The starting design is a nanobody (VHH) of 114 residues, set against a cytochrome c from Flavobacteriaceae, possibly one domain of a larger protein. All structures and outcomes here are computed, and none comes from an experiment.

Target sequence: MDRGSKLYRKNCVVCHGKNGTGKGKRIPPLAQSDYLLNNIDKSIRGIKYGLKGEIMVNGVTYDKVMKPSGLTDPEITDIMNFILNSWDNTTETLITVETVKKVIKQ

Starting design: QVQLVESGGGLVQVGGSLRLSCVVSGSISSSYTIGWYRQAPGKRREMVADIFSTGITQYAGSVKGRFTISRDNAKKTSYLQMNNVKPEDTGVYYCRLIYGRPYWGQGTQVTVSS

Folding the sequences together gives this model.
Amino acid sequence: MDRGSKLYRKNCVVCHGKNGTGKGKRIPPLAQSDYLLNNIDKSIRGIKYGLKGEIMVNGVTYDKVMKPSGLTDPEITDIMNFILNSWDNTTETLITVETVKKVIKQ
Amino acid sequence: QVQLVESGGGLVQVGGSLRLSCVVSGSISSSYTIGWYRQAPGKRREMVADIFSTGITQYAGSVKGRFTISRDNAKKTSYLQMNNVKPEDTGVYYCRLIYGRPYWGQGTQVTVSS
Repeated sequence: MDRGSKLYRKNCVVCHGKNGTGKGKRIPPLAQSDYLLNNIDKSIRGIKYGLKGEIMVNGVTYDKVMKPSGLTDPEITDIMNFILNSWDNTTETLITVETVKKVIKQ
Repeated sequence: QVQLVESGGGLVQVGGSLRLSCVVSGSISSSYTIGWYRQAPGKRREMVADIFSTGITQYAGSVKGRFTISRDNAKKTSYLQMNNVKPEDTGVYYCRLIYGRPYWGQGTQVTVSS
């Protein structure tokens, strides 16, 4: 959590906000995001390799390109576990580095 | 509404096998995360296995090579195949679905006897 929150602040806050609420209709929320929570593996892929194309988050369509983060697998693991367990995203899910390594580019 | 129905629990001998099933009822898409968690008396609930929306799996180290999680999207069902069970596998096994938010089943007891 501490490592993940620091990494989130450095790498994610500019776009997604410190409370994970996103920015209007341009940048989707991570807090209470049905897309992220339903699709943890796709969300990891987005951090690792970028995300493009339409996605629907909580009934709202987003089509903004997210660039690859440049983070290592352990750093992505820490960020993802922070996100999955912050802002009332009370999933009780902990992702392992092994799982992050399994996520490959489409 | 979304409901989870677990089945397949019971008494199993050390070294034996058991298959758990979790059927998701309700109108949902195939975009979901589903998994199995377990709780022994006096311990915190722990992850046993997860299977994510694209089919990637993860396992607790203590069950790797012995348990296999799978899913059938058409039937909205997850299976946990438990092989070579050990006394430490005894506990209540909960199906957990994430579809917008987490949903938990009522749990099914697995008891491993020698």

Numbering runs sequentially along each chain and follows no antibody scheme. The binder covers the target's helical residues around Leu37 to Lys42 and Glu98 to Lys102, along with its loop from Thr90 to Thr96. CDR1 hydrogen-bonds to target Leu37 and Asn38. CDR2 surrounds target Asp41 and reaches across to Thr99 and Lys102, while CDR3 meets target Leu37, Asn38, Thr91 and Thr93. In the framework, binder Arg45 and Lys64 form salt bridges with target Glu92 and Glu98, respectively. Each variant is made from the running best, initially this design, and compared with it.

What's the binding verdict on T33L with S53H?

Prediction: Unfavorable, with much weaker binding. In CDR1, Thr33 hydrogen-bonds to the backbone of target Leu37 and Asn38, whereas leucine has no hydroxyl and only grazes target Ile40 and Thr93. In CDR2, His53 gives up serine's bonds to target Asn39 and Asp41. Losing polar contacts in both loops probably costs too much, and the starting design stays.

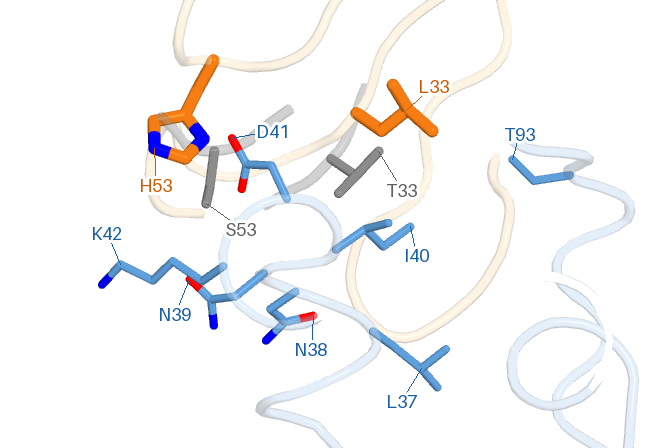
T33L and S53H beside target Leu37 to Lys42 and Thr93, with old side chains gray, new ones orange and target residues blue. Throughout, dashed lines are the polar contacts of just the one model drawn; the text counts only contacts that most of the models share.

Is the variant with T54K and R96Y worth pursuing for binding?

Prediction: No, it binds far worse, and no reliable pose emerges. The edits remove the CDR2 threonine that bonds to target Asp41 and the CDR3 arginine that bonds to target Thr91 and Thr93. Lysine might seem a good partner for aspartate, but Thr54 also lies against target Lys42, which could repel it.

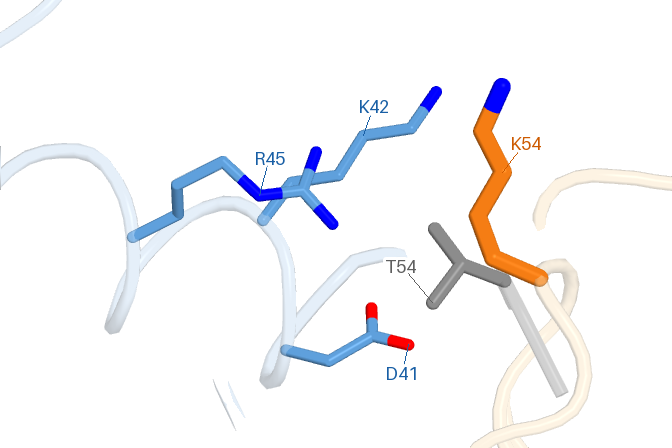
T54K laid onto the earlier design's pose, near target Asp41, Lys42 and Arg45.

How would you summarise the binding consequence of S53L with Y99F?

Prediction: Reduced binding. Leu53 rests on target Lys42 and bonds to Asp41 through its backbone, but loses serine's link to target Asn39. In CDR3, Phe99 lies more closely against target Asn38 than tyrosine does. CDR1 also loses hydrogen bonds to target Leu37 and Asn38, which may outweigh the added packing.

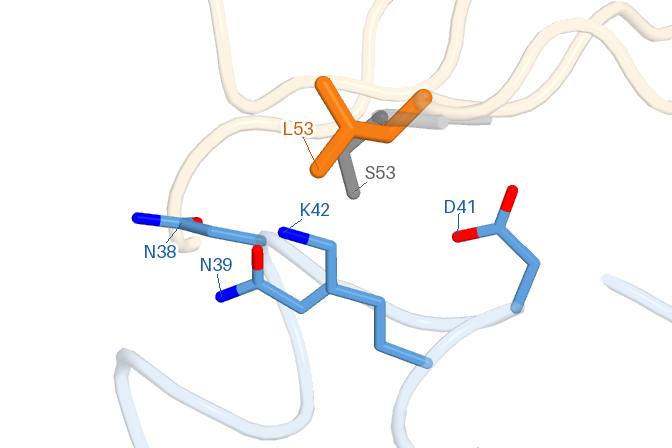
S53L beside target Asn38, Asn39, Asp41 and Lys42.

Do S53Y and I98L make this binder stickier to the target?

Prediction: No, about equally sticky. Tyr53 trades serine's hydrogen bonds for packing against target Lys42, suggesting that those bonds are replaceable. In CDR3, Leu98 covers target Leu37 and Thr91 as isoleucine does. The starting design remains the running best.

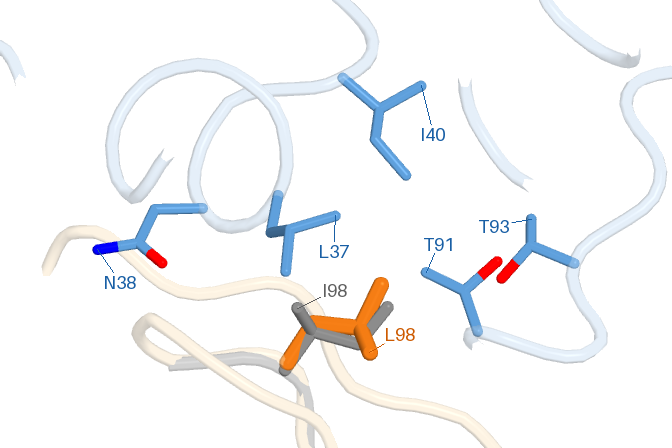
I98L near target Leu37, Ile40, Thr91 and Thr93.

Is I98L with G100N a gain-of-affinity pair?

Prediction: Yes, affinity improves. Asn100 in CDR3 keeps glycine's backbone bond to target Asn38 and adds a side-chain bond, as one amide readily does with another. Leu98 stays against target Thr91 but eases off Leu37. Binder Tyr37 and Arg96 gain bonds to the backbone of target Glu92, although CDR1 loses some of its own. Neither edit is tested alone, and both are carried forward in the new running best.

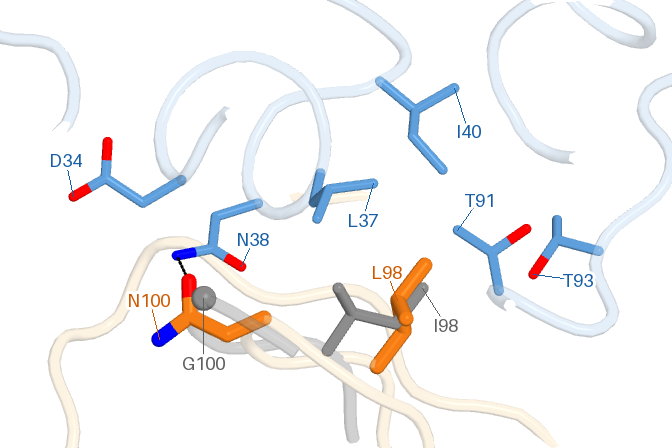
I98L and G100N near target Leu37, Asn38 and Thr91.

What's the binding verdict on Q58K with Y99H?

Prediction: Strongly unfavorable, with no dependable pose. Gln58 in CDR2 bonds to target Thr99 and the backbone of Leu94 and Thr96. Its amide can both donate and accept hydrogen bonds, while lysine can only donate. The other edit shrinks the ring resting on target Asn38, so either could contribute.

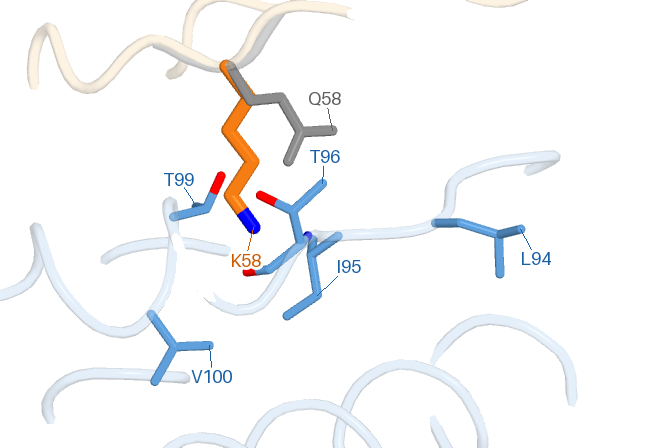
Q58K laid onto the earlier design's pose, near target Leu94, Thr96 and Thr99.

Is the variant with S31N and F52D worth pursuing for binding?

Prediction: No, it binds far worse and cannot be placed with confidence. Ser31 in CDR1 only skims target Asn38 and Asn39 here, but Phe52 in CDR2 nestles among target Ile40, Asp41, Ile95 and Thr99. Aspartate would put a negative charge against nonpolar side chains and beside another acid, making it the likelier cause.

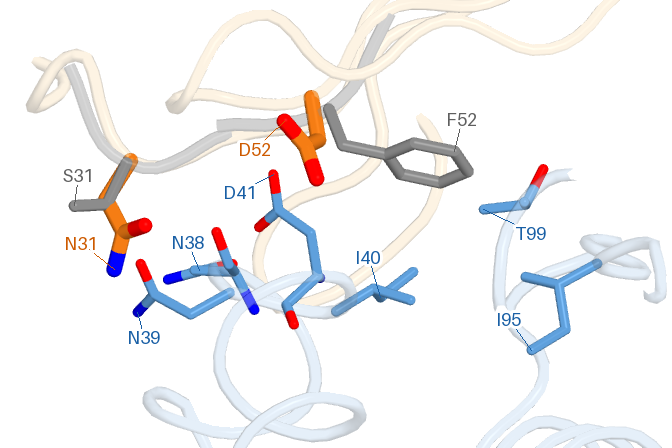
F52D and S31N laid onto the earlier design's pose, near target Asn38 to Asp41, Ile95 and Thr99.

How would you summarise the binding consequence of S31A with R96P?

Prediction: Greatly reduced binding. Ala31 remains at the fringe, like serine. Arg96 reaches target Thr93 and the backbone of Thr91 and Glu92, whereas proline makes no lasting contact and may distort the base of CDR3. A new bond from binder Asp50 to target Thr93 apparently cannot compensate.

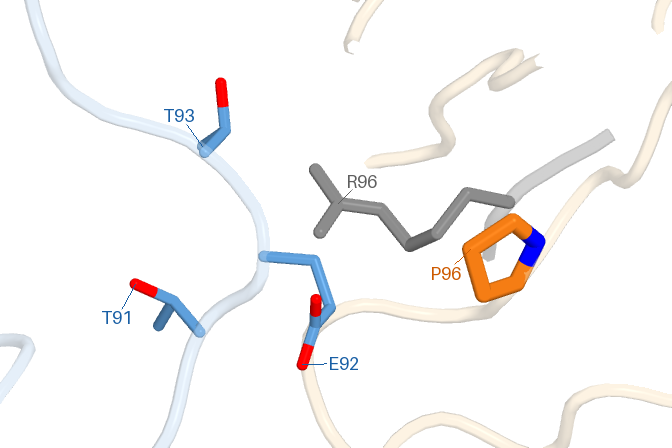
R96P beside target Thr91, Glu92 and Thr93.

Do Q58L and L98E make this binder stickier to the target?

Prediction: No, far less sticky, and the pose is uncertain. Leu58 cannot supply glutamine's bonds to target Leu94, Thr96 and Thr99, while Glu98 puts a charge where leucine lies against target Thr91. Both edits plausibly mismatch their surroundings.

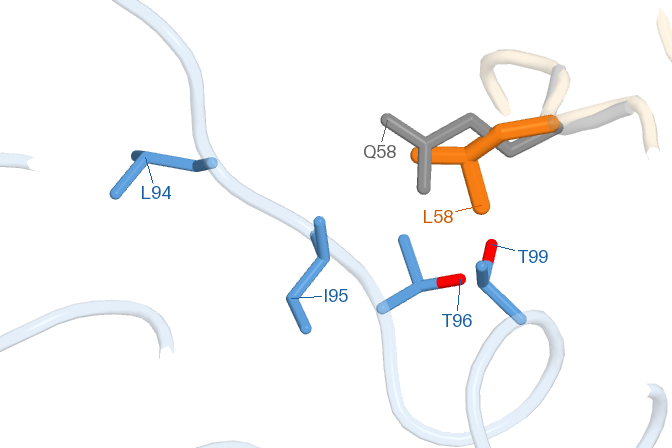
Q58L laid onto the earlier design's pose, near target Leu94 to Thr96 and Thr99.

Is N100G with P102E a gain-of-affinity pair?

Prediction: Yes, affinity improves. In CDR3, Pro102 simply rests against target Thr91 and Glu92. Glutamate lies along target Thr90 and Thr91 and bonds to both the side chain and backbone of Thr91, a good use of a carboxylate. Restoring Gly100 gives up the side-chain bond to target Asn38, but CDR1 regains bonds to target Leu37 and Asn38. Either change may help, and both enter the new running best alongside Leu98.

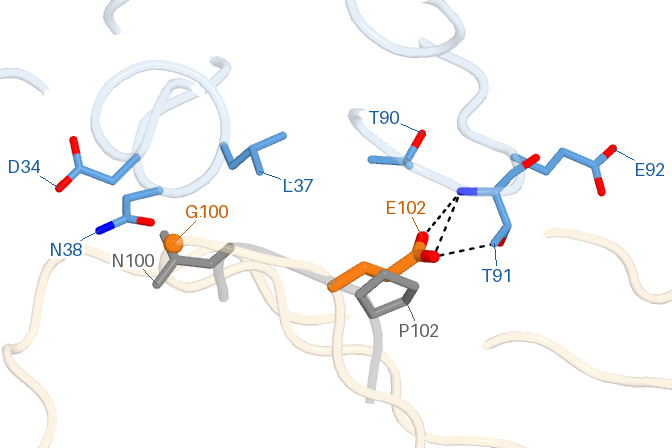
P102E and N100G near target Asn38, Thr90, Thr91 and Glu92.

What's the binding verdict on T54L with Q58T?

Prediction: Unfavorable, with much weaker binding. Leu54 keeps the backbone bond to target Asp41 and extends its packing to target Arg45, but lacks the hydroxyl that bonds to the aspartate. The shorter Thr58 still bonds to target Thr99 but misses Leu94 and Thr96. Extra packing seems a poor exchange for these bonds.

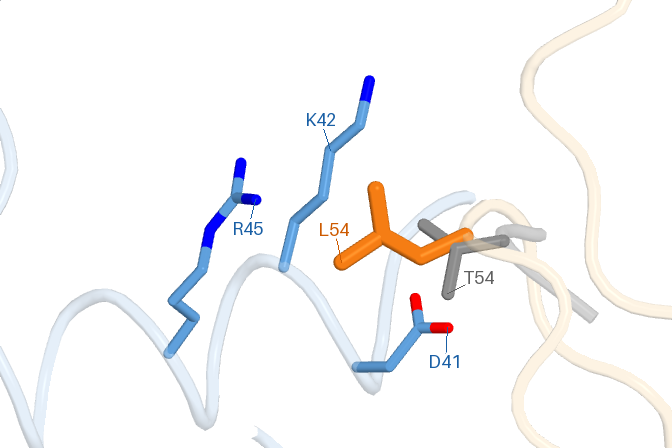
T54L beside target Asp41, Lys42 and Arg45.

Is the variant with L98I and E102L worth pursuing for binding?

Prediction: No, it binds far worse. Ile98 keeps contact with target Leu37 and shifts from Thr90 to Thr91. Leu102 lies against target Thr91 and Glu92 without glutamate's hydrogen bonds, and CDR1 loses bonds too. Since isoleucine and leucine behave similarly at position 98 earlier, the missing glutamate is the stronger suspect.

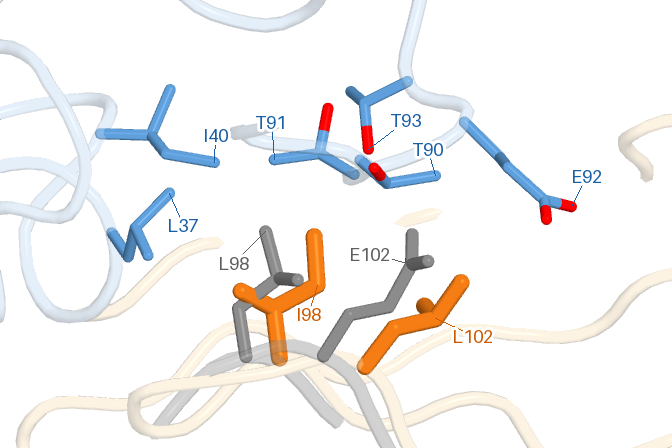
L98I and E102L near target Leu37 and Thr90 to Thr93.

How would you summarise the binding consequence of R96I with G100K?

Prediction: Sharply reduced binding. Ile96 makes no persistent contact, giving up arginine's bonds to target Glu92 and Thr93. Lys100 retains the backbone bond to target Asn38 and leans on Asp34, but forms no salt bridge. The lost arginine and weakened CDR1 bonding could both matter.

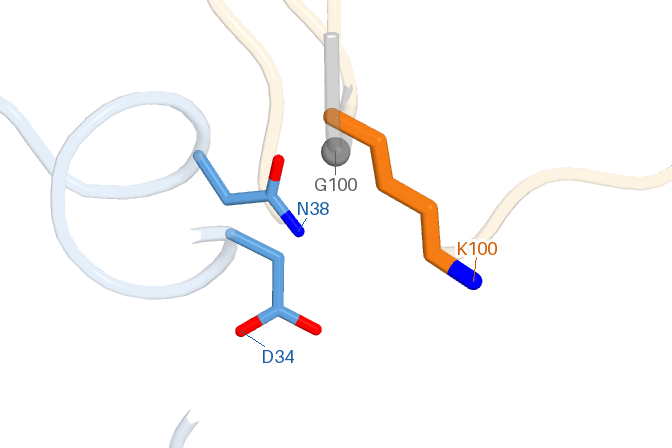
G100K beside target Asp34 and Asn38.

Do F52Y and L98T make this binder stickier to the target?

Prediction: No, much less sticky. Tyr52 lies against target Asp34, Leu37 and Asn38, away from phenylalanine's site around Ile40 and Ile95. Thr98 leaves target Leu37 and Thr90 and only brushes Asp34. Added polarity at these packing positions may unseat the binder.

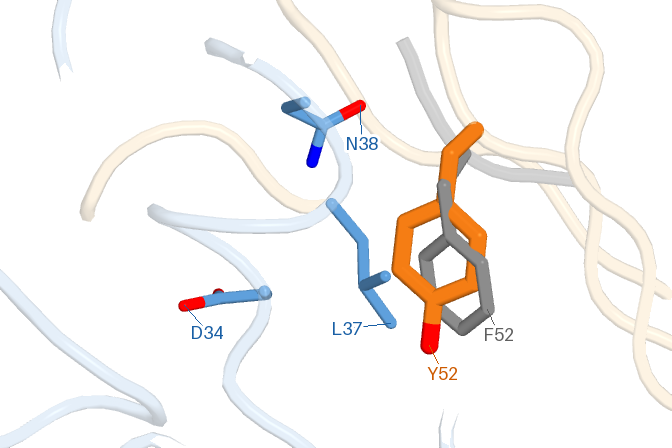
F52Y near target Asp34, Leu37 and Asn38, with the old binder laid onto the new pose.

Is F52M with G55K a gain-of-affinity pair?

Prediction: No, affinity falls steeply. Met52 keeps contact with target Ile40, Asp41 and Thr99 but misses Ile95, so a flexible chain may fill this site less well than a ring. Lys55 in CDR2, like glycine, hardly meets target Asp41 and gains no salt bridge. Replacing glycine could also strain the loop.

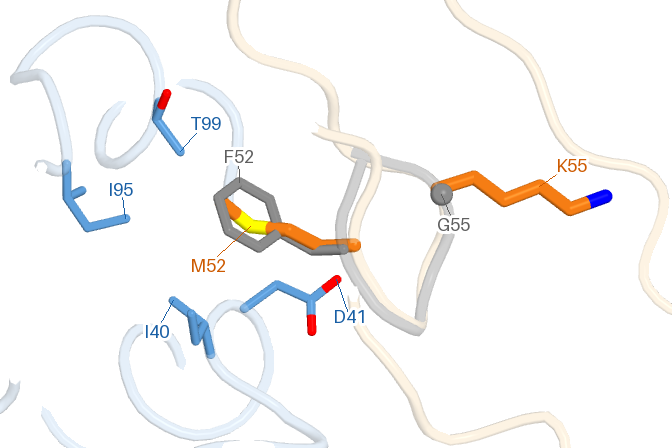
F52M and G55K near target Ile40, Asp41, Ile95 and Thr99.

What's the binding verdict on Y32Q with Q58D?

Prediction: Strongly unfavorable, and the binder adopts a different pose. Asp58 ends up against target Thr21, far from glutamine's partners. In CDR1, position 32 moves from skimming target Asn38 to skimming Asp88 and Thr90. A short side chain that only accepts hydrogen bonds probably cannot replace Gln58, though the lost tyrosine may also count.

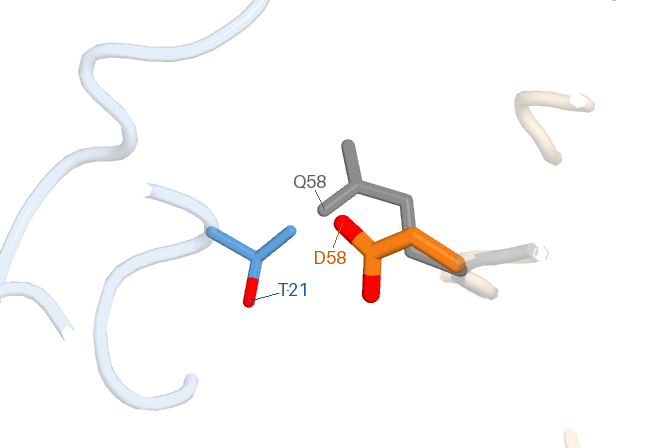
Q58D near target Thr21, with the old binder laid onto the new pose.

Is the variant with T33N and E102A worth pursuing for binding?

Prediction: No, it binds far worse. Asn33 preserves threonine's bonds to the backbone of target Leu37 and Asn38 and adds packing against Ile40. Ala102 scarcely reaches target Thr91 and cannot make glutamate's bonds, which looks like the greater loss. Binder Gln58 also loses some of its contacts.

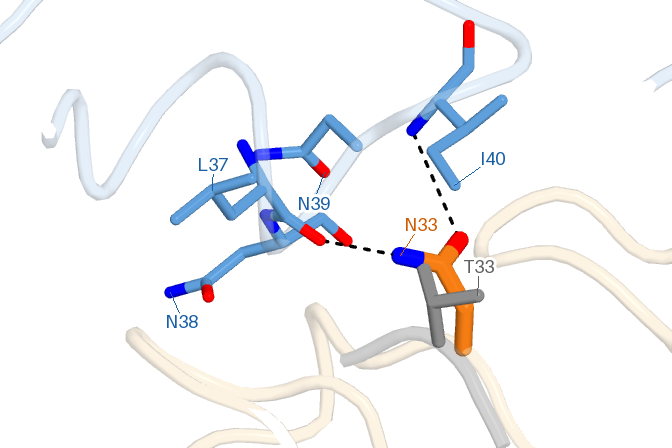
T33N beside target Leu37 to Ile40.

How would you summarise the binding consequence of L98I with R101N?

Prediction: Greatly reduced binding, with no trustworthy pose. The first edit restores the starting isoleucine where leucine covers target Leu37 and Thr90. The second replaces a CDR3 arginine that only grazes target Leu37. These contacts do not explain so large a drop.

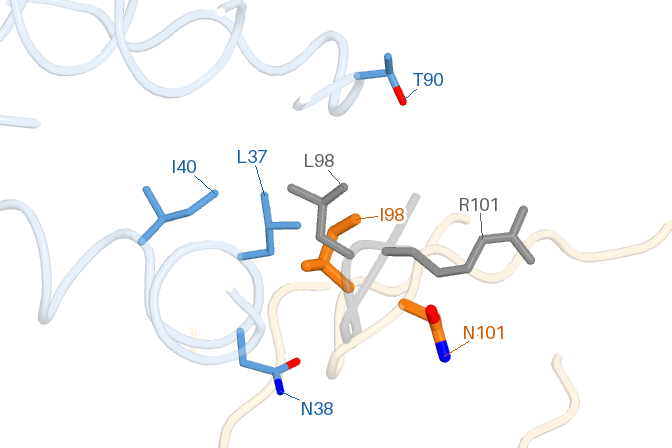
L98I and R101N near target Leu37, Asn38, Ile40 and Thr90.

Do Y32G and E102I make this binder stickier to the target?

Prediction: No, far less sticky. Gly32 gains a backbone bond to target Asn38, which tyrosine only skims, but its neighbours Ser31 and Thr33 lose bonds. Ile102 rests on target Thr91 and Glu92 without hydrogen bonding, again suggesting that packing cannot replace the glutamate.

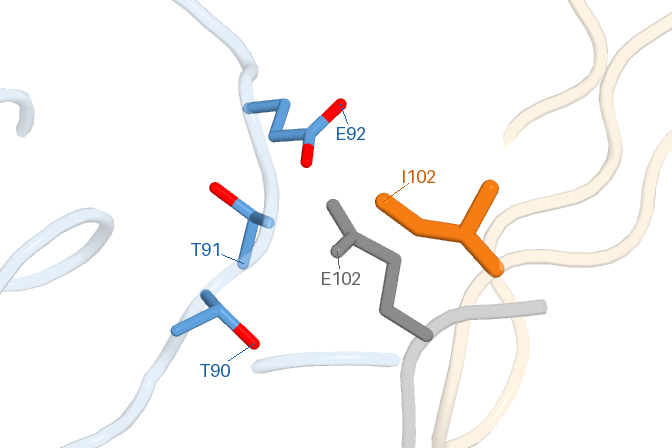
E102I beside target Thr90, Thr91 and Glu92.

The best design overall is the one produced by N100G with P102E. It differs from the start only by I98L and P102E, has a confidently modelled interface and is predicted to bind far better.

Final design: QVQLVESGGGLVQVGGSLRLSCVVSGSISSSYTIGWYRQAPGKRREMVADIFSTGITQYAGSVKGRFTISRDNAKKTSYLQMNNVKPEDTGVYYCRLLYGREYWGQGTQVTVSS

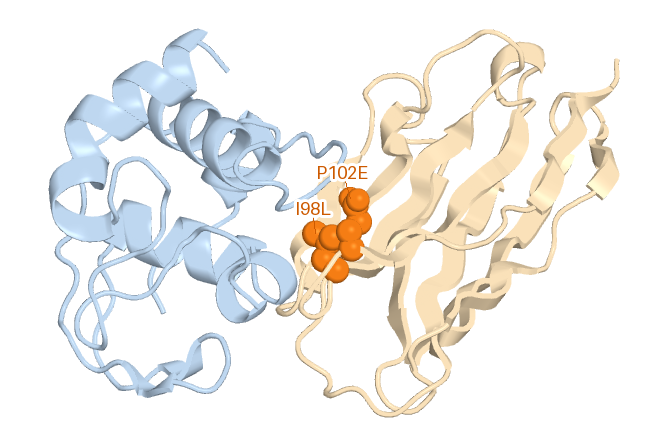
The final complex, with the target pale blue, the binder pale orange and side chains that differ from the start as orange spheres.

For this target, the predictions favor a little well-placed nonpolar packing surrounded by hydrogen bonds, many of them to the target's backbone. Because the edits come in pairs, each position's preference is an inference.

The packing comes from binder Phe52, against target Ile40 and Ile95, and Leu98, against target Leu37 and Thr90. Around these, the predictions favor long polar side chains that reach the target's Thr90 to Thr99 stretch: Gln58 for Leu94, Thr96 and Thr99, Arg96 for Glu92 and Thr93, and Glu102 for Thr91. Compact polar residues suit the other side, with binder Thr33 bonding to the backbone of target Leu37 and Asn38, and Thr54 to target Asp41. Binder position 53 can accept tyrosine, and position 100 accommodates glycine or asparagine beside target Asn38.

The predictions argue against charge or added polarity at binder positions 52 and 98, nonpolar replacements at 33, 54, 58, 96 and 102, and shortening Gln58. They also give no support to adding lysine merely because a target aspartate is nearby.